The target is a bacterial addiction module antidote protein of the HigA family.

Target sequence: MPGKSKSRTTTSRGVVRRLPKKRPPTHPGEMLLEEFLQPMGISQSAFAQRLGVSYPRLNEIVNGHRSVTPDTALRLAQVLGMSADFWLGLQQDWDLWQAMHGDGAEEISRLEPIVHGGT

Starting binder, a 121-residue nanobody (VHH): EVQLVESGGGTVQPGGSLRLSCEVSGTGISIINLGWDRQAPGKQRELVATINAVGITKYADSVKGRFAISRDKDKNTVYLEMNNLKPEDTAVYYCDVLYFDLSLRRVLRSWGQGTQVTVSS

A model of the two together, with the target as the first chain:
């Protein structure tokens, strides 16, 4: 129970500001583009060179079609100063949401728990 | 855990100035964006100004040219300098932080308790 933080903060898991539950979490590529590249005025081509990756690799991340790997997360941390844990955390949230709403979700929901309290 | 301590609100005449400050503290966090929201009576909360991790600022159209946001990196303090205040600026102003919590591994948004700004004669 984070009692003291609740007296001074209004924490939201994305629901309190009336974001629908149906929306996916922010992909790390969207975070990178909207909160870093666009405000900095840096093109994806120029940033790919700074990051030491190919333009297609960066473009696919920005468009949400490629995952941020640990290698990419470490590169982003070095260049932008946000930790690798930040970038990987965003990727983890995205991957989990995709799995929960993807083709295998119904099969997973049918798995029987081993723990008796899970009835 | 994030704690937000706001100060600097008060009552001023139209055309006056105020400077709000917000000290952001906490361990195990990475700050993505800092800013100020406001809520006037009977209205929805609106974004006033933000400053991101690399120092880029954004402003609501209604305050451009009159308000300035800045950040003291040493103290993790964000300021809102408000000039040429108008009655329509009357609102509760909330410090607004978007951050990554390293232990929870989550992006979270928190607001302070708010500070009242009143512009009237």
């Amino acid at each position: 129970m984070p009692g003291k933080s609740k007296s001074r903060t209004t924490t939201s898991r994305g629901v309190v500001r009336r974001l629908p539950k149906k929306r996916p979490p922010t992909h790390p590529g969207e975070m990178l583009l909207e909160e870093f590249l666009q405000p900095m005025g840096i093109s994806q081509s120029a940033f790919a060179q700074r990051l030491g990756v190919s333009y297609p690799r960066l473009n696919e991340i920005v468009n949400g079609h490629r995952s941020v790997t640990p290698d990419t997360a470490l590169r982003l941390a070095q260049v932008l100063g946000m930790s690798a844990d930040f970038w990987l955390g965003l990727q983890q949230d995205w991957d989990l949401w995709q799995a929960m709403h993807g083709d295998g979700a119904e099969e997973i929901s049918r798995l029987e728990p081993i723990v008796h309290g899970g009835t | 855990e994030v704690q937000l301590v706001e100060s600097g609100g008060g009552t001023v005449q139209p055309g006056g100035s105020l400077r709000l400050s917000c000290e952001v503290s906490g361990t195990g966090i990475s700050i993505i964006n800092l800013g100020w929201d406001r809520q006037a009576p009977g209205k929805q909360r609106e974004l006033v100004a933000t400053i991101n991790a690399v120092g880029i600022t954004k402003y609501a159209d209604s305050v451009k040219g009159r308000f300035a946001i800045s950040r003291d990196k040493d103290k993790n303090t964000v300021y809102l300098e408000m000039n040429n205040l108008k009655p329509e600026d009357t609102a509760v102003y909330y410090c607004d932080v978007l951050y990554f919590d390293l232990s929870l591994r989550r992006v979270l948004r928190s607001w302070g308790q708010g500070t009242q700004v009143t512009v009237s004669s």

The site is largely helical, mixing nonpolar target residues (M31, F36, P39, M40, L80, F86, L90) with acidic ones (E35, D85, D93) beside loop residues M82 and S83. Numbering is sequential along each chain and follows no antibody scheme. All structures and outcomes here are computed predictions, plausible but untested by experiment.

Each variant mutates the parent, the best binder so far, and replaces it only if predicted to bind better.

## Variant 1: I32M and Y99N

With I32M in CDR1 and Y99N in CDR3, the nanobody is predicted to be a poorer binder. Neither it nor the starting design can be placed reliably on the target, so contacts cannot explain the difference.

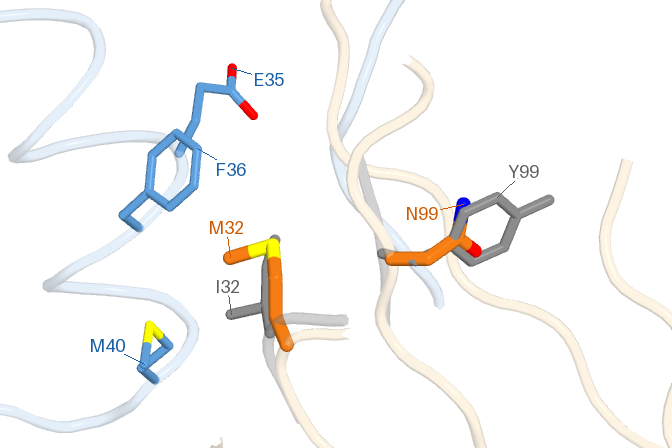
I32M and Y99N near target E35, F36 and M40, with the parent overlaid on the variant's pose (old side chains gray, new orange, target blue). Only one of the repeated predictions is pictured each time, with dashes for its possible hydrogen bonds; only those that persist from model to model count as bonds in the text.

## Variant 2: L102Y

The L102Y variant's modelled grip is tighter. A defined pose emerges, with this CDR3 tyrosine hydrogen-bonding to target S83 and resting against D85 and F86. A ring bearing a hydroxyl plausibly suits this partly polar patch better than leucine does. The mutation is carried forward.

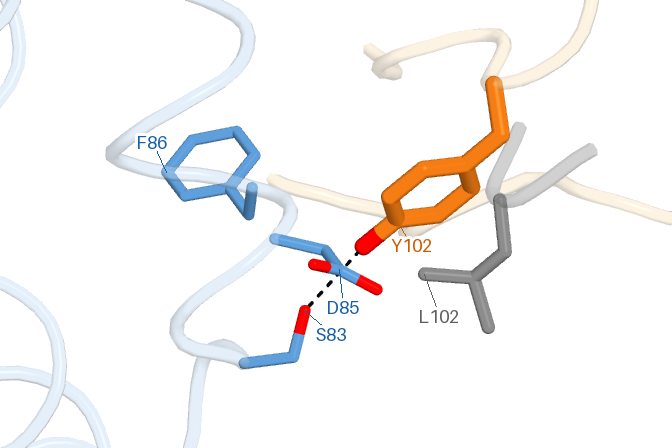
L102Y beside target S83, D85 and F86.

## Variant 3: R106L

R106L in CDR3 is expected to worsen binding. The arginine only grazes target L19 and P20, yet with leucine the pose becomes uncertain. Such marginal contacts do not explain the loss.

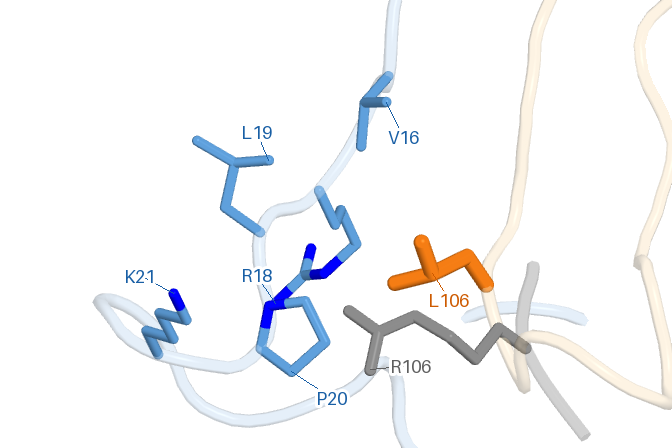
R106L near target R18, L19 and P20.

## Variant 4: V54Q and L104M

For V54Q in CDR2 with L104M in CDR3, the prediction is greatly weakened binding. Parent V54 nestles against target F36, M40 and L80, while binder L104 has no lasting contact. The variant has no reliable pose. A polar amide in that hydrophobic patch is the likelier cause, although neither mutation is tested alone.

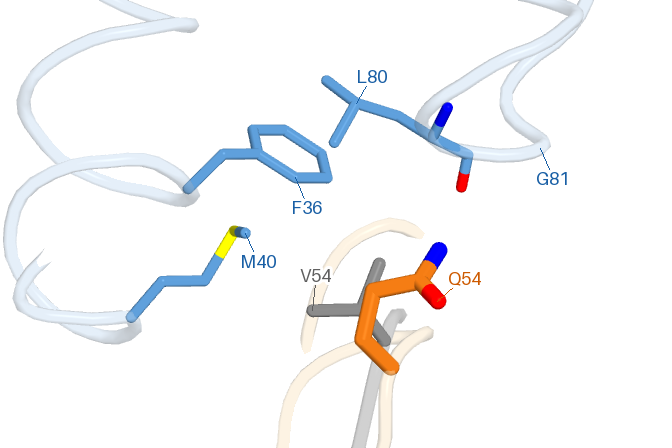
V54Q overlaid on the parent's pose, with target F36, M40 and L80.

## Variant 5: A53E

With A53E in CDR2, the nanobody is predicted to be a far inferior binder. Alanine fits against target F36 and M82, whereas glutamate leaves the pose unresolved. This nonpolar spot probably cannot accommodate a longer, charged side chain.

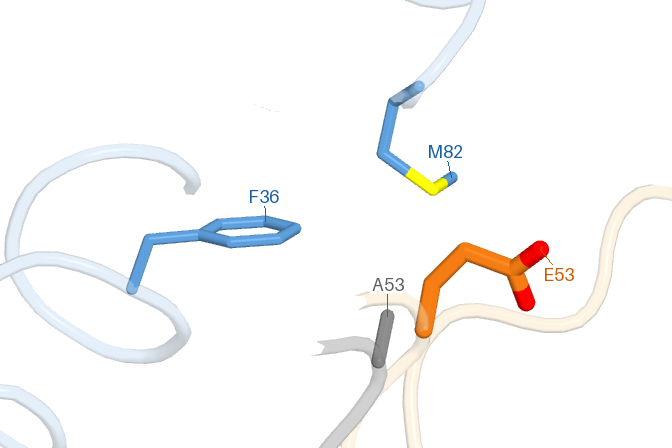
A53E beside target F36 and M82.

## Variant 6: L108M and R109K

With L108M and R109K in CDR3, the computed grip is about the same, so the parent stays. The pose moves and binder position 109 loses a faint contact with target R17. Neither new side chain engages the target consistently, suggesting peripheral roles.

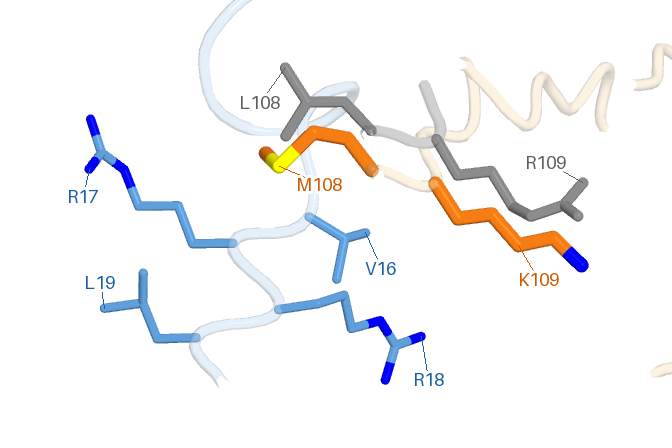
L108M and R109K near target V16, R17 and R18.

## Variant 7: Y102N

Y102N in CDR3 is expected to make binding much worse. The pose in which tyrosine meets target S83, D85 and F86 gives way to no dependable arrangement. Asparagine can hydrogen-bond but presumably lacks the ring's reach and surface.

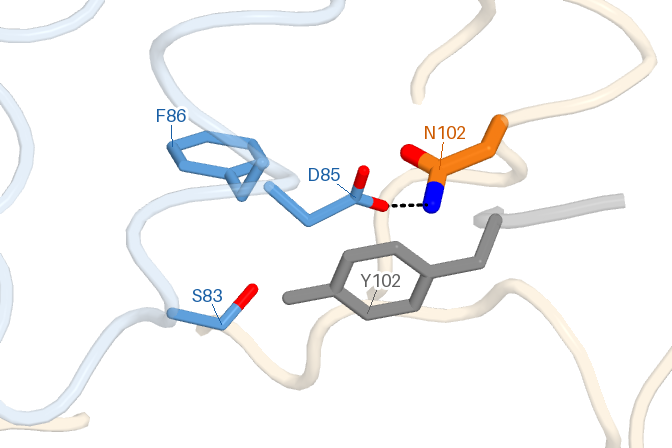
Y102N beside target S83, D85 and F86.

## Variant 8: I32F and L104G

For I32F in CDR1 with L104G in CDR3, predicted binding falls sharply. Parent I32 sits among target M31, E35, F36 and F86, while binder L104 lacks a steady partner. The variant cannot be placed reliably. Phenylalanine may crowd the site or glycine may loosen the loop, and the effects cannot be separated.

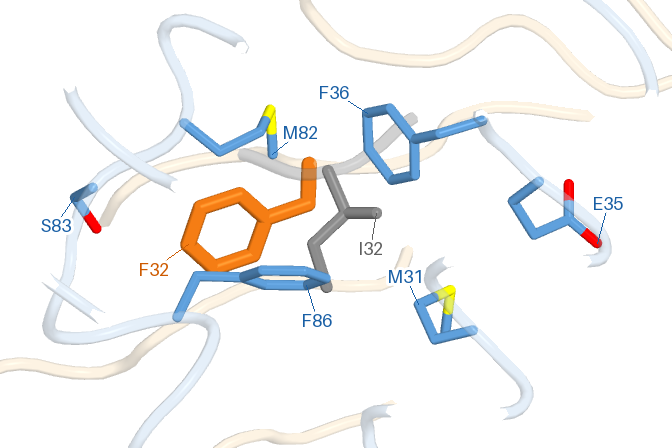
I32F among target M31, E35, F36 and F86.

## Variant 9: L98Y and L104I

With L98Y and L104I in CDR3, the nanobody is predicted to be a superior binder. In an adjusted pose, tyrosine keeps leucine's contact with target E35 and adds M31, while isoleucine now brushes target R18. The ring's broader reach may help, though neither mutation is isolated. Both are carried forward.

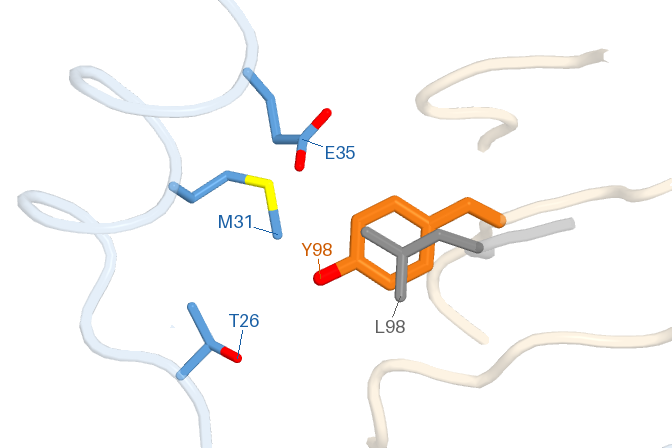
L98Y beside target T26, M31 and E35.

## Variant 10: N33L

The N33L variant's modelled grip is far looser. The CDR1 asparagine hydrogen-bonds to target E35, and with leucine no clear pose remains. A bulky nonpolar group is probably unwelcome beside that carboxylate.

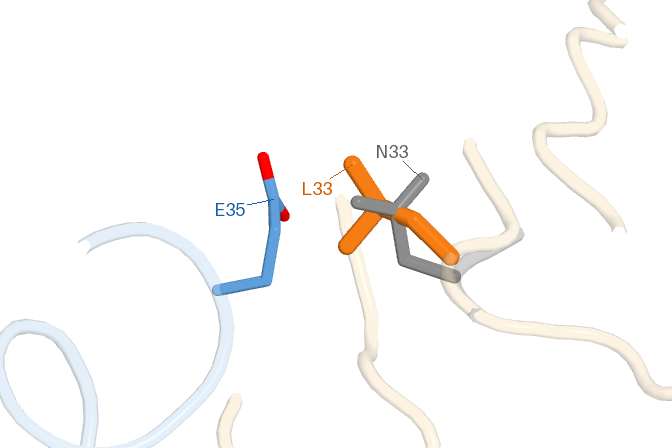
N33L overlaid on the parent's pose, with target E35.

## Variant 11: Y98H and L108K

Y98H and L108K in CDR3 are expected to worsen binding. Histidine loses target M31 and only skims E35, while lysine meets target G14 where leucine grazed R17. As the pose moves, binder A53 leaves target F36, and binder Y102 loses a hydrogen bond to the target F86 backbone. Either mutation could be responsible.

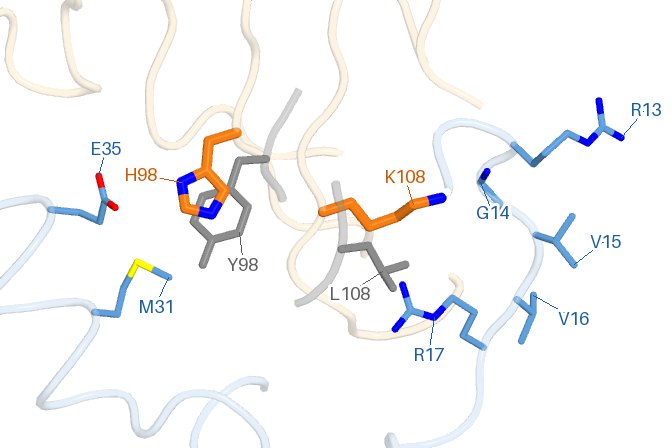
Y98H and L108K with target G14, R17, M31 and E35.

## Variant 12: F100W and Y102A

For F100W with Y102A in CDR3, predicted binding is essentially unchanged, and the parent stays. Alanine gives up tyrosine's contacts with target S83, D85 and F86. Tryptophan keeps target F86 and G89, trading L90 for D85.

In the altered pose, binder A53 and V54 lose some packing, but binder S30 reaches target M82 and binder R105 forms a salt bridge with target D85. These gains may offset the missing tyrosine.

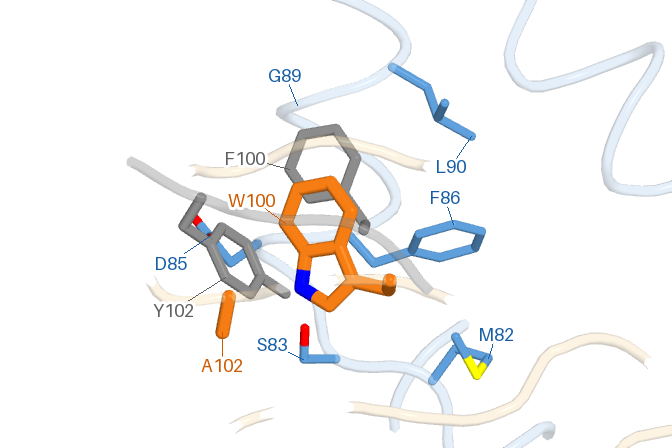
F100W and Y102A with target S83, D85, F86 and G89.

## Variant 13: F100Y

With F100Y in CDR3, the nanobody is predicted to be a better binder and becomes the parent. The ring stays against target F86 and L90, leaves G89 and gains a hydrogen bond to D93. The pose adjusts, bringing binder R105 into a salt bridge with that same aspartate. These polar gains apparently outweigh the loss of binder Y98's contact with target M31 and binder Y102's bond to target S83.

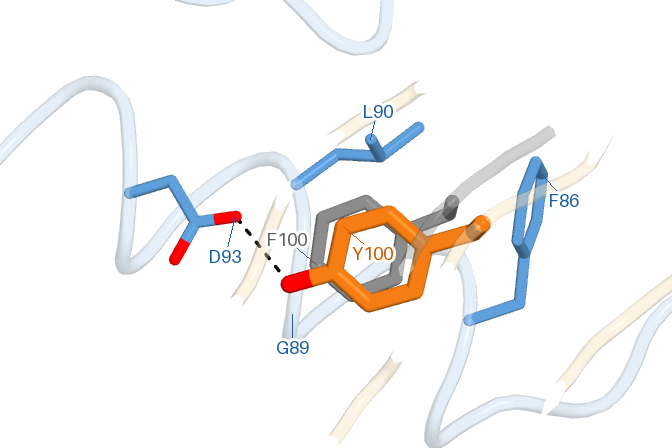
F100Y beside target F86, L90 and D93.

## Variant 14: R109E

The R109E variant's computed grip is looser. The CDR3 arginine has no persistent partner, and glutamate only brushes target S7 and R8. The binder repositions and its V107 loses target M31, so the charge reversal may act indirectly.

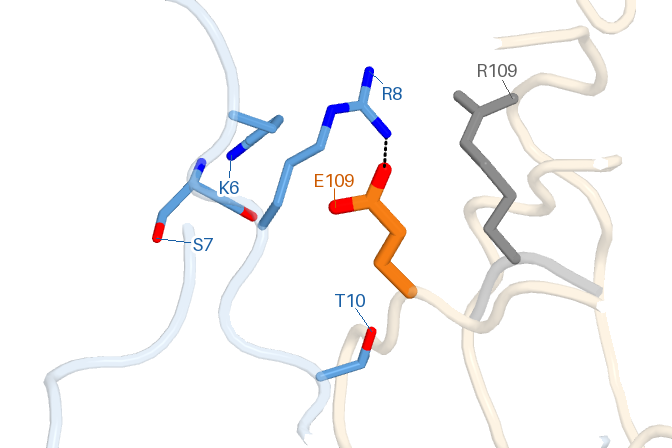
R109E near target K6, S7 and R8.

## Variant 15: I56F

I56F in CDR2 is expected to leave binding about the same and is not kept. Isoleucine touches target P39 and M40, whereas phenylalanine retains only M40, which binder V54 loses as the pose moves. Extra bulk seems to bring no benefit.

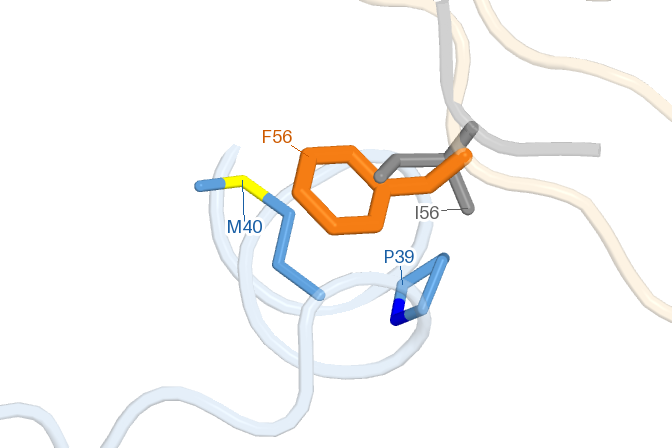
I56F beside target P39 and M40.

## Variant 16: Y100G

For Y100G in CDR3, the prediction is much weaker binding. Glycine cannot replace the ring against target F86 and L90 or the hydrogen bond to D93, and the pose becomes unreliable. Added loop flexibility may compound the loss.

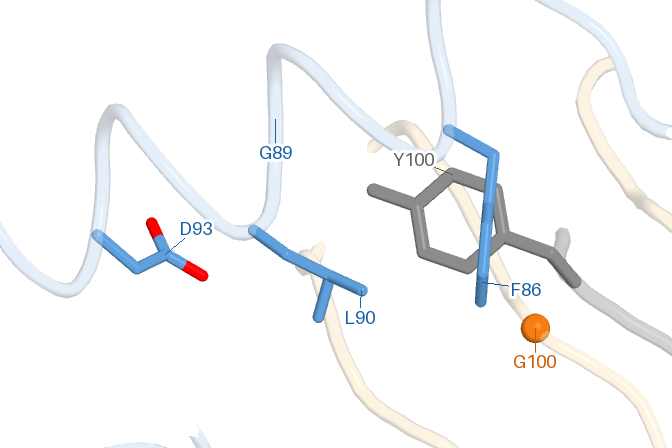
Y100G beside target F86, L90 and D93.

## Variant 17: N33S and I56A

With N33S in CDR1 and I56A in CDR2, the nanobody is predicted to be a stronger binder, and both are carried forward. Serine only grazes target E35, so asparagine's hydrogen bond appears dispensable. Alanine preserves contact with target P39 and M40, while binder V54 leaves target F36 in the new pose. Smaller side chains may ease the fit, but the contacts do not explain the gain or assign it to either mutation.

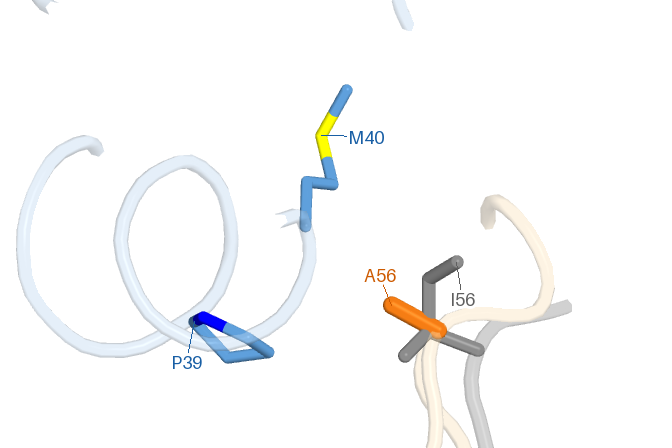
I56A beside target P39 and M40.

## Variant 18: Y102D

The Y102D variant's modelled grip is looser. In this parent, the CDR3 tyrosine lies against target D85 and F86 and hydrogen-bonds to S83 and the F86 backbone. Aspartate sustains none of these contacts, and the pose moves. It is probably too short and may be repelled by target D85.

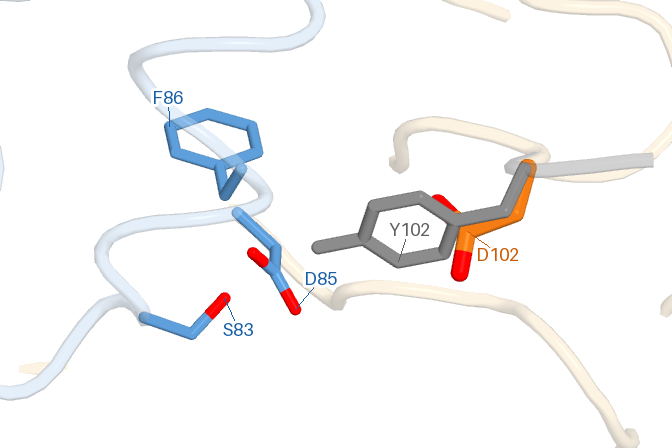
Y102D beside target S83, D85 and F86.

## The resulting design

Variant 17 is the best overall, combining N33S, I56A, L98Y, F100Y, L102Y and L104I. It is predicted to bind far better than the starting design, with a confidently modelled interface.

Final sequence: EVQLVESGGGTVQPGGSLRLSCEVSGTGISIISLGWDRQAPGKQRELVATINAVGATKYADSVKGRFAISRDKDKNTVYLEMNNLKPEDTAVYYCDVYYYDYSIRRVLRSWGQGTQVTVSS

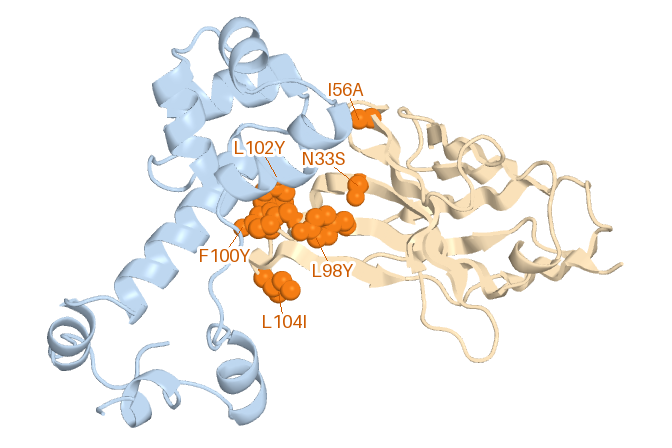
The final complex, with the target pale blue, the binder pale orange and side chains that differ from the start as orange spheres.

## What the predictions favor

The predictions favor CDR3 tyrosines where the target mixes nonpolar and polar groups. Binder Y98 covers target M31 and E35, binder Y100 spans target F86, L90 and D93, and binder Y102 engages target S83, D85 and F86. Binder R105 adds polar contacts with target Q92 and D93, and binder V107 rests on target M31.

Elsewhere they favor compact nonpolar side chains: binder I32 against target M31, F36 and F86, alanine at 53 against M82, valine at 54 against M40 and L80, and alanine at 56 against P39 and M40. Small polar residues suit the surroundings of target E35, where binder S33 sits and binder N52 bonds to the backbone.

The predictions disfavor charge at binder position 53, leucine at 33 or 106, glutamate at 109, and removing the ring at 100 or 102 without compensating contacts. Glutamine at 54, phenylalanine or methionine at 32, and histidine at 98 also look unfavorable, though that evidence comes only from paired mutations.